Designing a nanobody against a RelE/ParE family toxin

A glutamate sits in the middle of the site considered here, on a helix of a type II toxin-antitoxin system RelE/ParE family toxin. Its charged side chain lies beside a patch of leucine, isoleucine and phenylalanine, so a binder meets polar and nonpolar surface side by side. All structures and binding outcomes described here come from computation, and none from experiment.

The target sequence: MNQITFTRRALRDIKKLSLESQHRTELTIDALFDDVRAGDSLHGKWEGYWKLRAGDYRIIYLIKDESHVEIQYVRHRRKAYQRR

The starting nanobody: QVQLVESGGGLVQAGGSLRLSCAASGFTVGDYVMYWYRQAPGKEREWVAAIPDGTDITEYADSVKGRFTISRDNAKNTVYLQMNSLKPEDTAVYYCYVLIDEMYWGQGTQVTVSA

Predicted complex (target, then binder):
Amino acid sequence: MNQITFTRRALRDIKKLSLESQHRTELTIDALFDDVRAGDSLHGKWEGYWKLRAGDYRIIYLIKDESHVEIQYVRHRRKAYQRR
Amino acid sequence: QVQLVESGGGLVQAGGSLRLSCAASGFTVGDYVMYWYRQAPGKEREWVAAIPDGTDITEYADSVKGRFTISRDNAKNTVYLQMNSLKPEDTAVYYCYVLIDEMYWGQGTQVTVSA
Repeated sequence: MNQITFTRRALRDIKKLSLESQHRTELTIDALFDDVRAGDSLHGKWEGYWKLRAGDYRIIYLIKDESHVEIQYVRHRRKAYQRR
Repeated sequence: QVQLVESGGGLVQAGGSLRLSCAASGFTVGDYVMYWYRQAPGKEREWVAAIPDGTDITEYADSVKGRFTISRDNAKNTVYLQMNSLKPEDTAVYYCYVLIDEMYWGQGTQVTVSA
């Protein structure tokens, strides 16, 4: 079973969501316990990053090693690829 | 260390009631959003109910709304799920869940509703 860690930003982003979006986001992240590549890999200036889709939100994560992922942030799909 | 221990599951006839408990340790339940999830055999885990920190505004999945009530007793550091008017489709393992620095799940408690 893989390790899932969260950045301080990711935890803050999740806490700001509606409860409906929080539980959807967290259940979507749970898939990474079984498969670190459950999401889609990103390209270009986002090379090395991965994403999962939870409704209107995107969960951006890094694969730290074969059994460890780190959730970087969660943002609305229109803003997910803007570093802040 | 964070622990969640569910109890109160069992076998009940359709139309009956059960109360599940989630005893928490290693953190204060009032400081976090606490959730109930369930998983029926051969199905994906699904959200059931949530109680946010600092408020009494609870939320429920449509399939249980009006029948289930989530509540919290901060003095006992325990979250409850009161399940009324139970149906065979409520048969599942019920899990307590919290996100703190990581995702923490309890071991689950089996609820079986006979026709």

Residues are numbered sequentially along each chain, without an antibody numbering scheme. In the starting model, the binder's Y35 and Y97 form hydrogen bonds to that glutamate, E26. From CDR3, L99 rests against the target's F6, L11, I14 and E26, and M103 against F6, E26, I29, D30 and F33. The binder's V33, P52 and E59 gather around target L19, while framework residues reach H23, L27 and D30. Each design makes one substitution in the parent, meaning the best design so far, and is compared with it.

The first design, L99T in CDR3, is predicted to be very harmful. Leucine covers the target's F6, L11 and I14, whereas with threonine the model finds no reliable binding position. A shorter side chain bearing a hydroxyl is probably a poor match for this greasy patch.

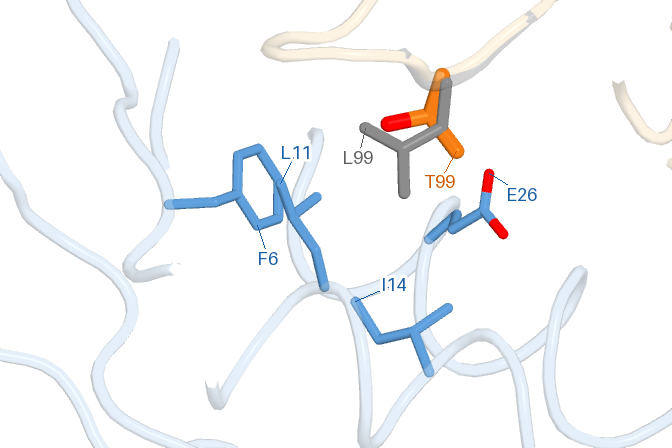
L99T laid onto the parent's pose near target F6, L11, I14 and E26, with the old side chain gray, the new one orange and target residues blue. Dashes in these pictures mark polar contacts in a single prediction; the text goes by what most predictions agree on, which may be fewer bonds.

With I57T in CDR2, the modelled interface improves. Both isoleucine and threonine only graze target L19, so the contacts do not account for the gain. T57 is carried forward.

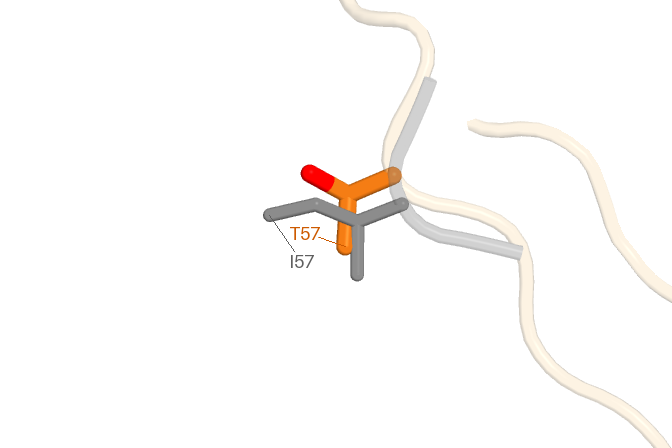
I57T, with no target residue close enough to be drawn.

I100L, in CDR3, is predicted to be harmful. Either isomer makes only a glancing contact with target L11, which leaves the loss unexplained. The parent keeps I100.

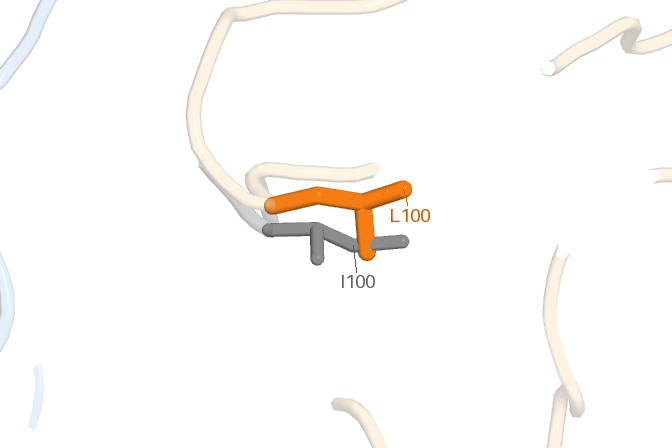
I100L, with no target residue near enough to show.

When CDR3 receives Y97T, the modelled interface deteriorates sharply. Tyrosine lies against target E26 and hydrogen-bonds to it, but the threonine design cannot be placed with confidence. Threonine also has a hydroxyl, though presumably on too short a side chain to reach the glutamate.

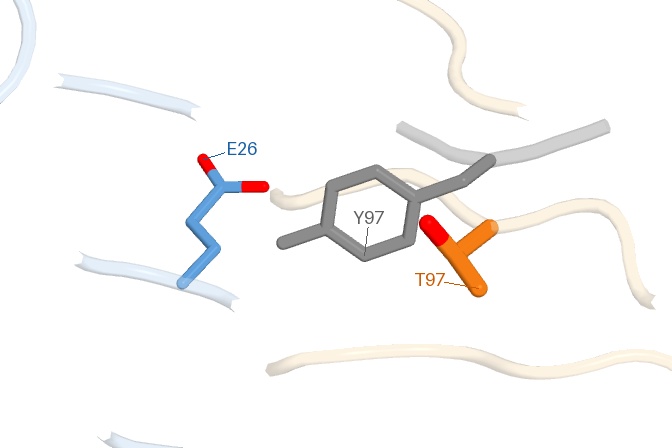
Y97T beside target E26.

The substitution L99N is predicted to do great harm. Leucine's contacts with target F6, L11, I14 and E26 give way to an uncertain complex. Asparagine is roughly similar in shape but ends in an amide, which suggests that filling the space is not enough and the side chain must be nonpolar.

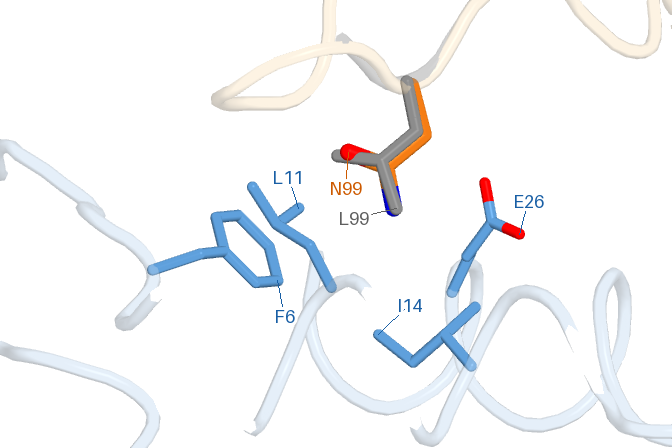
L99N superimposed on the parent's pose, with target F6, L11, I14 and E26.

V33F, in CDR1, makes the modelled interface deteriorate badly. Valine sits against target L19, and with phenylalanine no dependable arrangement emerges. Both are hydrophobic, so the likely difficulty is a rigid ring too bulky for the space.

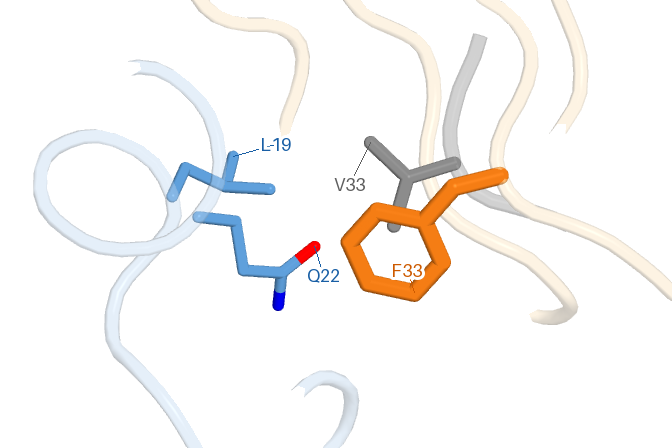
V33F near target L19 and Q22.

The CDR3 substitution M103I is predicted to be severely harmful. Methionine stretches across the target's F6, E26, I29, D30 and F33, while the isoleucine design has no trustworthy docking. A flexible, unbranched chain can probably follow this surface in a way that a shorter one, branched next to the backbone, cannot.

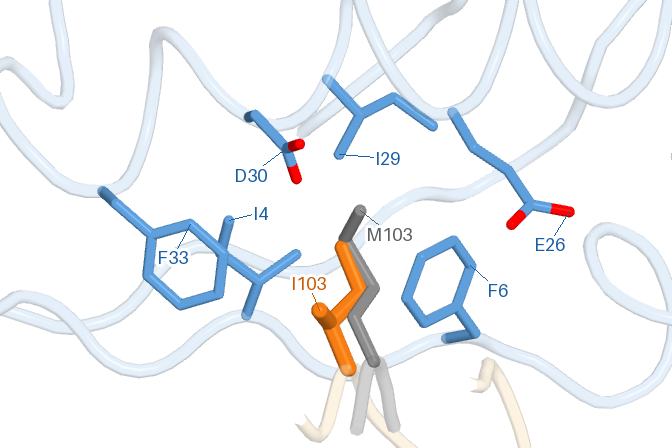
M103I among target I4, F6, E26, I29, D30 and F33.

Y35Q, in CDR1, is predicted to be helpful. Tyrosine hydrogen-bonds to target Q22 and E26 and leans on H23; glutamine keeps only the bond to E26. Elsewhere, the binder's R45 gains contact with target L27, while Y37 loses its hydrogen bond to the H23 backbone, Y97 loses its bond to E26, and L99 no longer lies against E26. These losses make the gain hard to explain, although a slimmer hydrogen-bond donor may let the surfaces settle more comfortably. Q35 joins T57 in the parent.

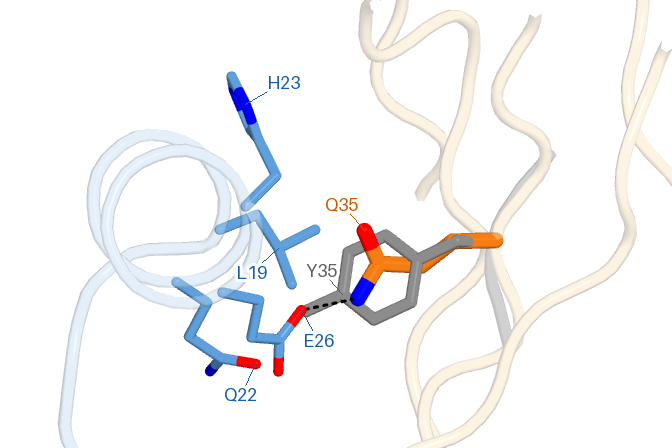
Y35Q with target L19, Q22, H23 and E26.

Made in this new parent, I100L is predicted to be harmless, though no better. Leucine brushes target K15 as well as L11, and the binder's Y97 regains its hydrogen bond to E26. The same substitution was unfavorable earlier, so its effect may depend on the surrounding sequence. I100 stays.

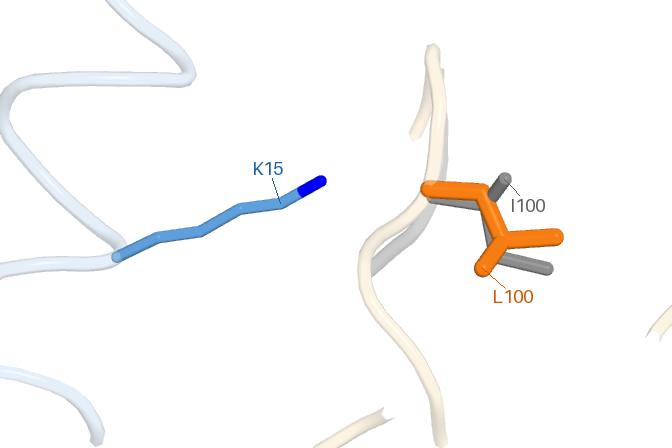
I100L beside target K15.

V33Q leaves the modelled interface about as good as before. Position 33 trades its contact with target L19 for a hydrogen bond to Q22. The binder's W47 and A50 now meet L19 while P52 leaves it, and D53 forms a salt bridge with target K15. The gains and losses seem to cancel, and a long side chain appears to fit here if it is slender and flexible. The parent retains V33.

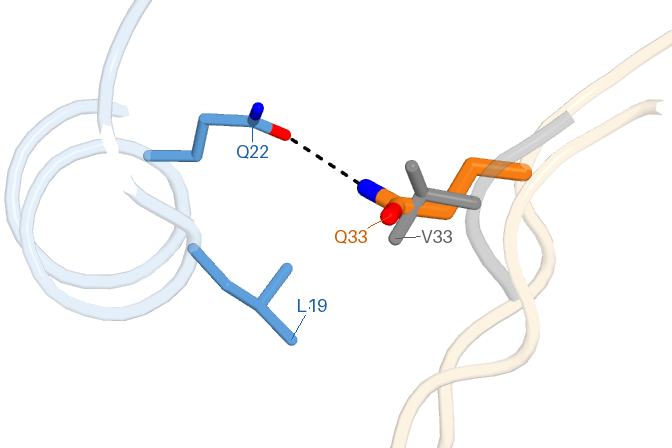
V33Q near target L19 and Q22.

With L99V, the modelled interface deteriorates greatly. The parent's leucine touches target F6, L11 and I14, but valine yields no convincing complex. Since valine is just as nonpolar in character, the patch seems to require leucine's reach or shape as well.

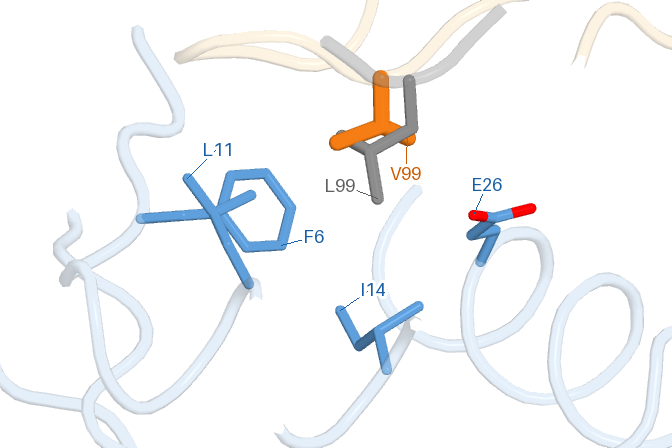
L99V with target F6, L11, I14 and E26.

I100M is predicted to be harmful. Methionine, like isoleucine, only skims target L11. The binder's Y97 recovers its hydrogen bond to E26 and L99 its contact with E26, yet the design fares worse for reasons the contacts do not reveal. Added contacts alone are no proof of a better design.

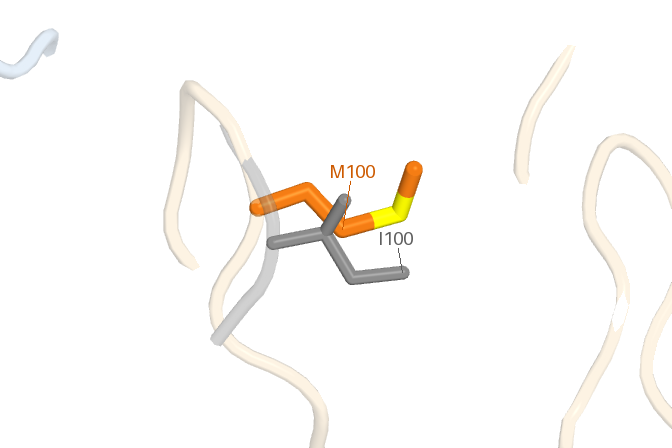
I100M, with no target residue within drawing range.

On making P52A in CDR2, the modelled interface improves. Alanine rests on target L19 as proline does. Meanwhile the binder's E59 gains a hydrogen bond to the backbone of target E20, Y97 bonds to E26 again, and L99 returns to E26. Removing the proline ring may free the loop to seat itself better; the recovered E26 contacts are unlikely to be the whole explanation, since I100M has them too. A52 is carried forward with Q35 and T57.

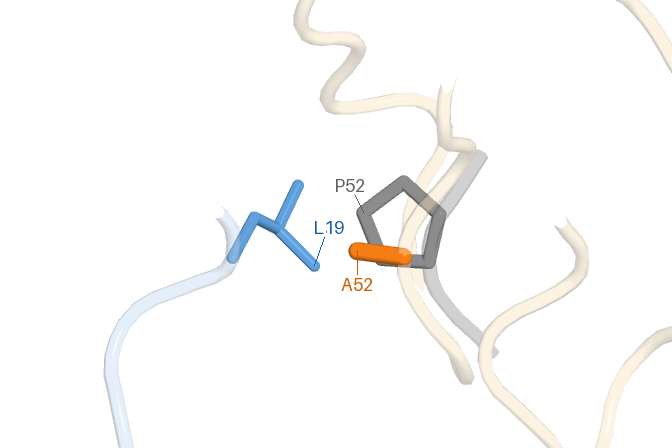
P52A beside target L19.

L99E is predicted to be highly harmful. In place of leucine's fit against target F6, L11, I14 and E26, the model offers no settled binding mode. A carboxylate here would probably lose its water to a nonpolar patch and be repelled by E26 as well.

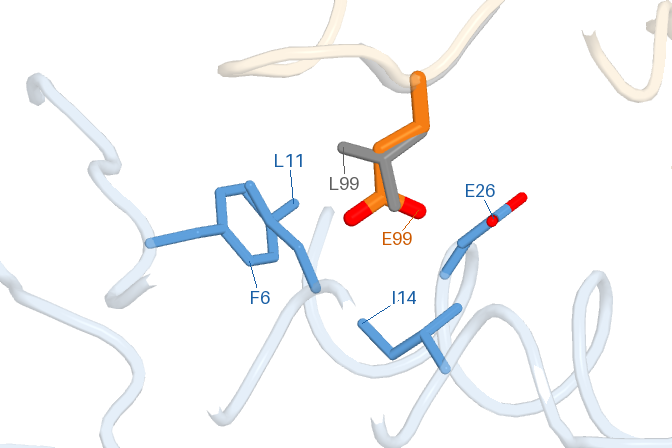
L99E overlaid on the parent's pose, with target F6, L11, I14 and E26.

The design with V33T is predicted to be harmless, with no clear benefit. Valine's firm contact with target L19 becomes a light touch on L19 and Q22. Threonine is nearly the same size as valine, and together with the glutamine and phenylalanine designs it suggests that bulk matters more here than polarity. V33 remains.

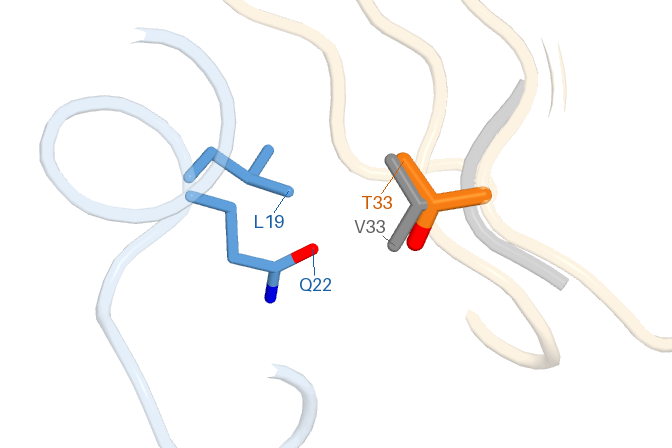
V33T near target L19 and Q22.

Y97K causes the modelled interface to deteriorate. Lysine still lies along target E26 and replaces tyrosine's hydrogen bond with a salt bridge. However, target D30 loses both its salt bridge with the binder's R45 and its contact with M103. Pairing opposite charges at E26 apparently does not make up for the missing ring and the disturbance nearby, so Y97 is kept.

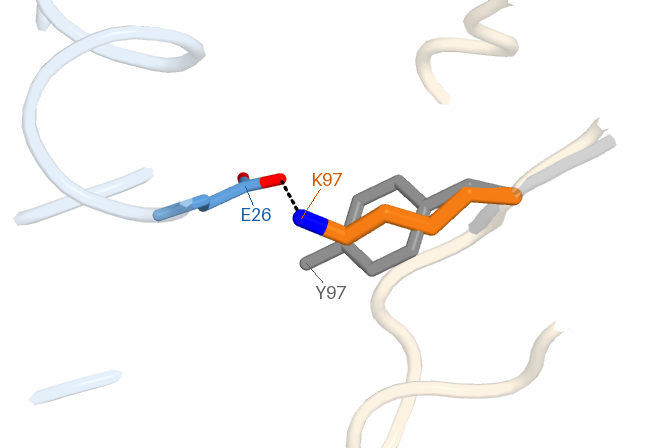
Y97K beside target E26.

For Y97N, the predicted harm is large. Where tyrosine both covers target E26 and bonds to it, asparagine scarcely reaches it. Length is the likely issue, as the short threonine and asparagine each cost much more than the long lysine.

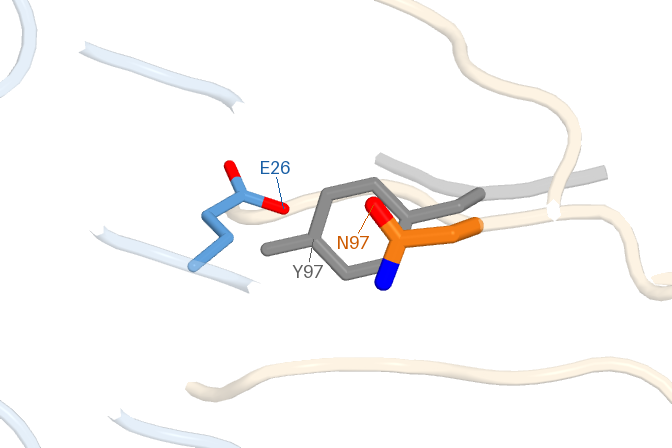
Y97N and target E26.

The best design overall combines Y35Q, P52A and I57T. It is predicted to be far better than the starting nanobody, and its interface is modelled with confidence.

The final sequence: QVQLVESGGGLVQAGGSLRLSCAASGFTVGDYVMQWYRQAPGKEREWVAAIADGTDTTEYADSVKGRFTISRDNAKNTVYLQMNSLKPEDTAVYYCYVLIDEMYWGQGTQVTVSA

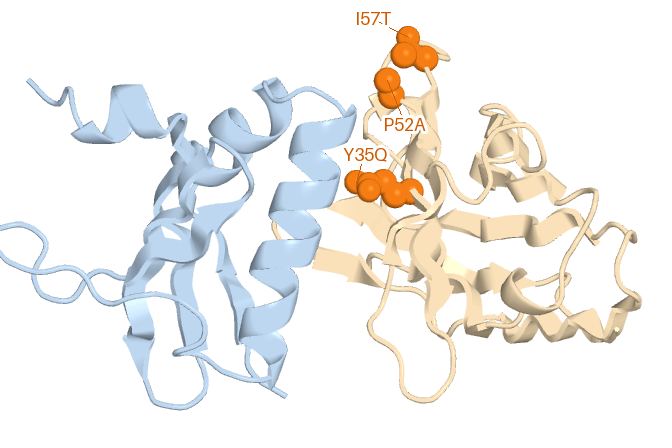
The final complex, with the target pale blue, the binder pale orange and the side chains that differ from the start as orange spheres.

Against this target, the predictions favor a binder that covers the nonpolar patch with CDR3 and offers hydrogen bonds to the adjacent glutamate. Binder position 99 calls for leucine against target F6, L11 and I14; the shorter, polar and acidic replacements tried are all strongly disfavored. Position 103 prefers flexible methionine to isoleucine over target F6, I29 and F33. Target E26 is best served by tyrosine at 97 and glutamine at 35. Short side chains at 97 are to be avoided, and even a lysine that pairs with E26 falls short of tyrosine.

Around target L19, the predictions favor alanine over proline at binder position 52 and accept valine, threonine or glutamine at 33, but not the bulk of phenylalanine. At the margins they prefer threonine at 57 and give no reason to replace isoleucine at 100. The binder's Y37, R45, W47 and E59 complete the modelled interface at target L27, D30, H23 and L19 to E20, respectively, although no substitution tests how much they contribute.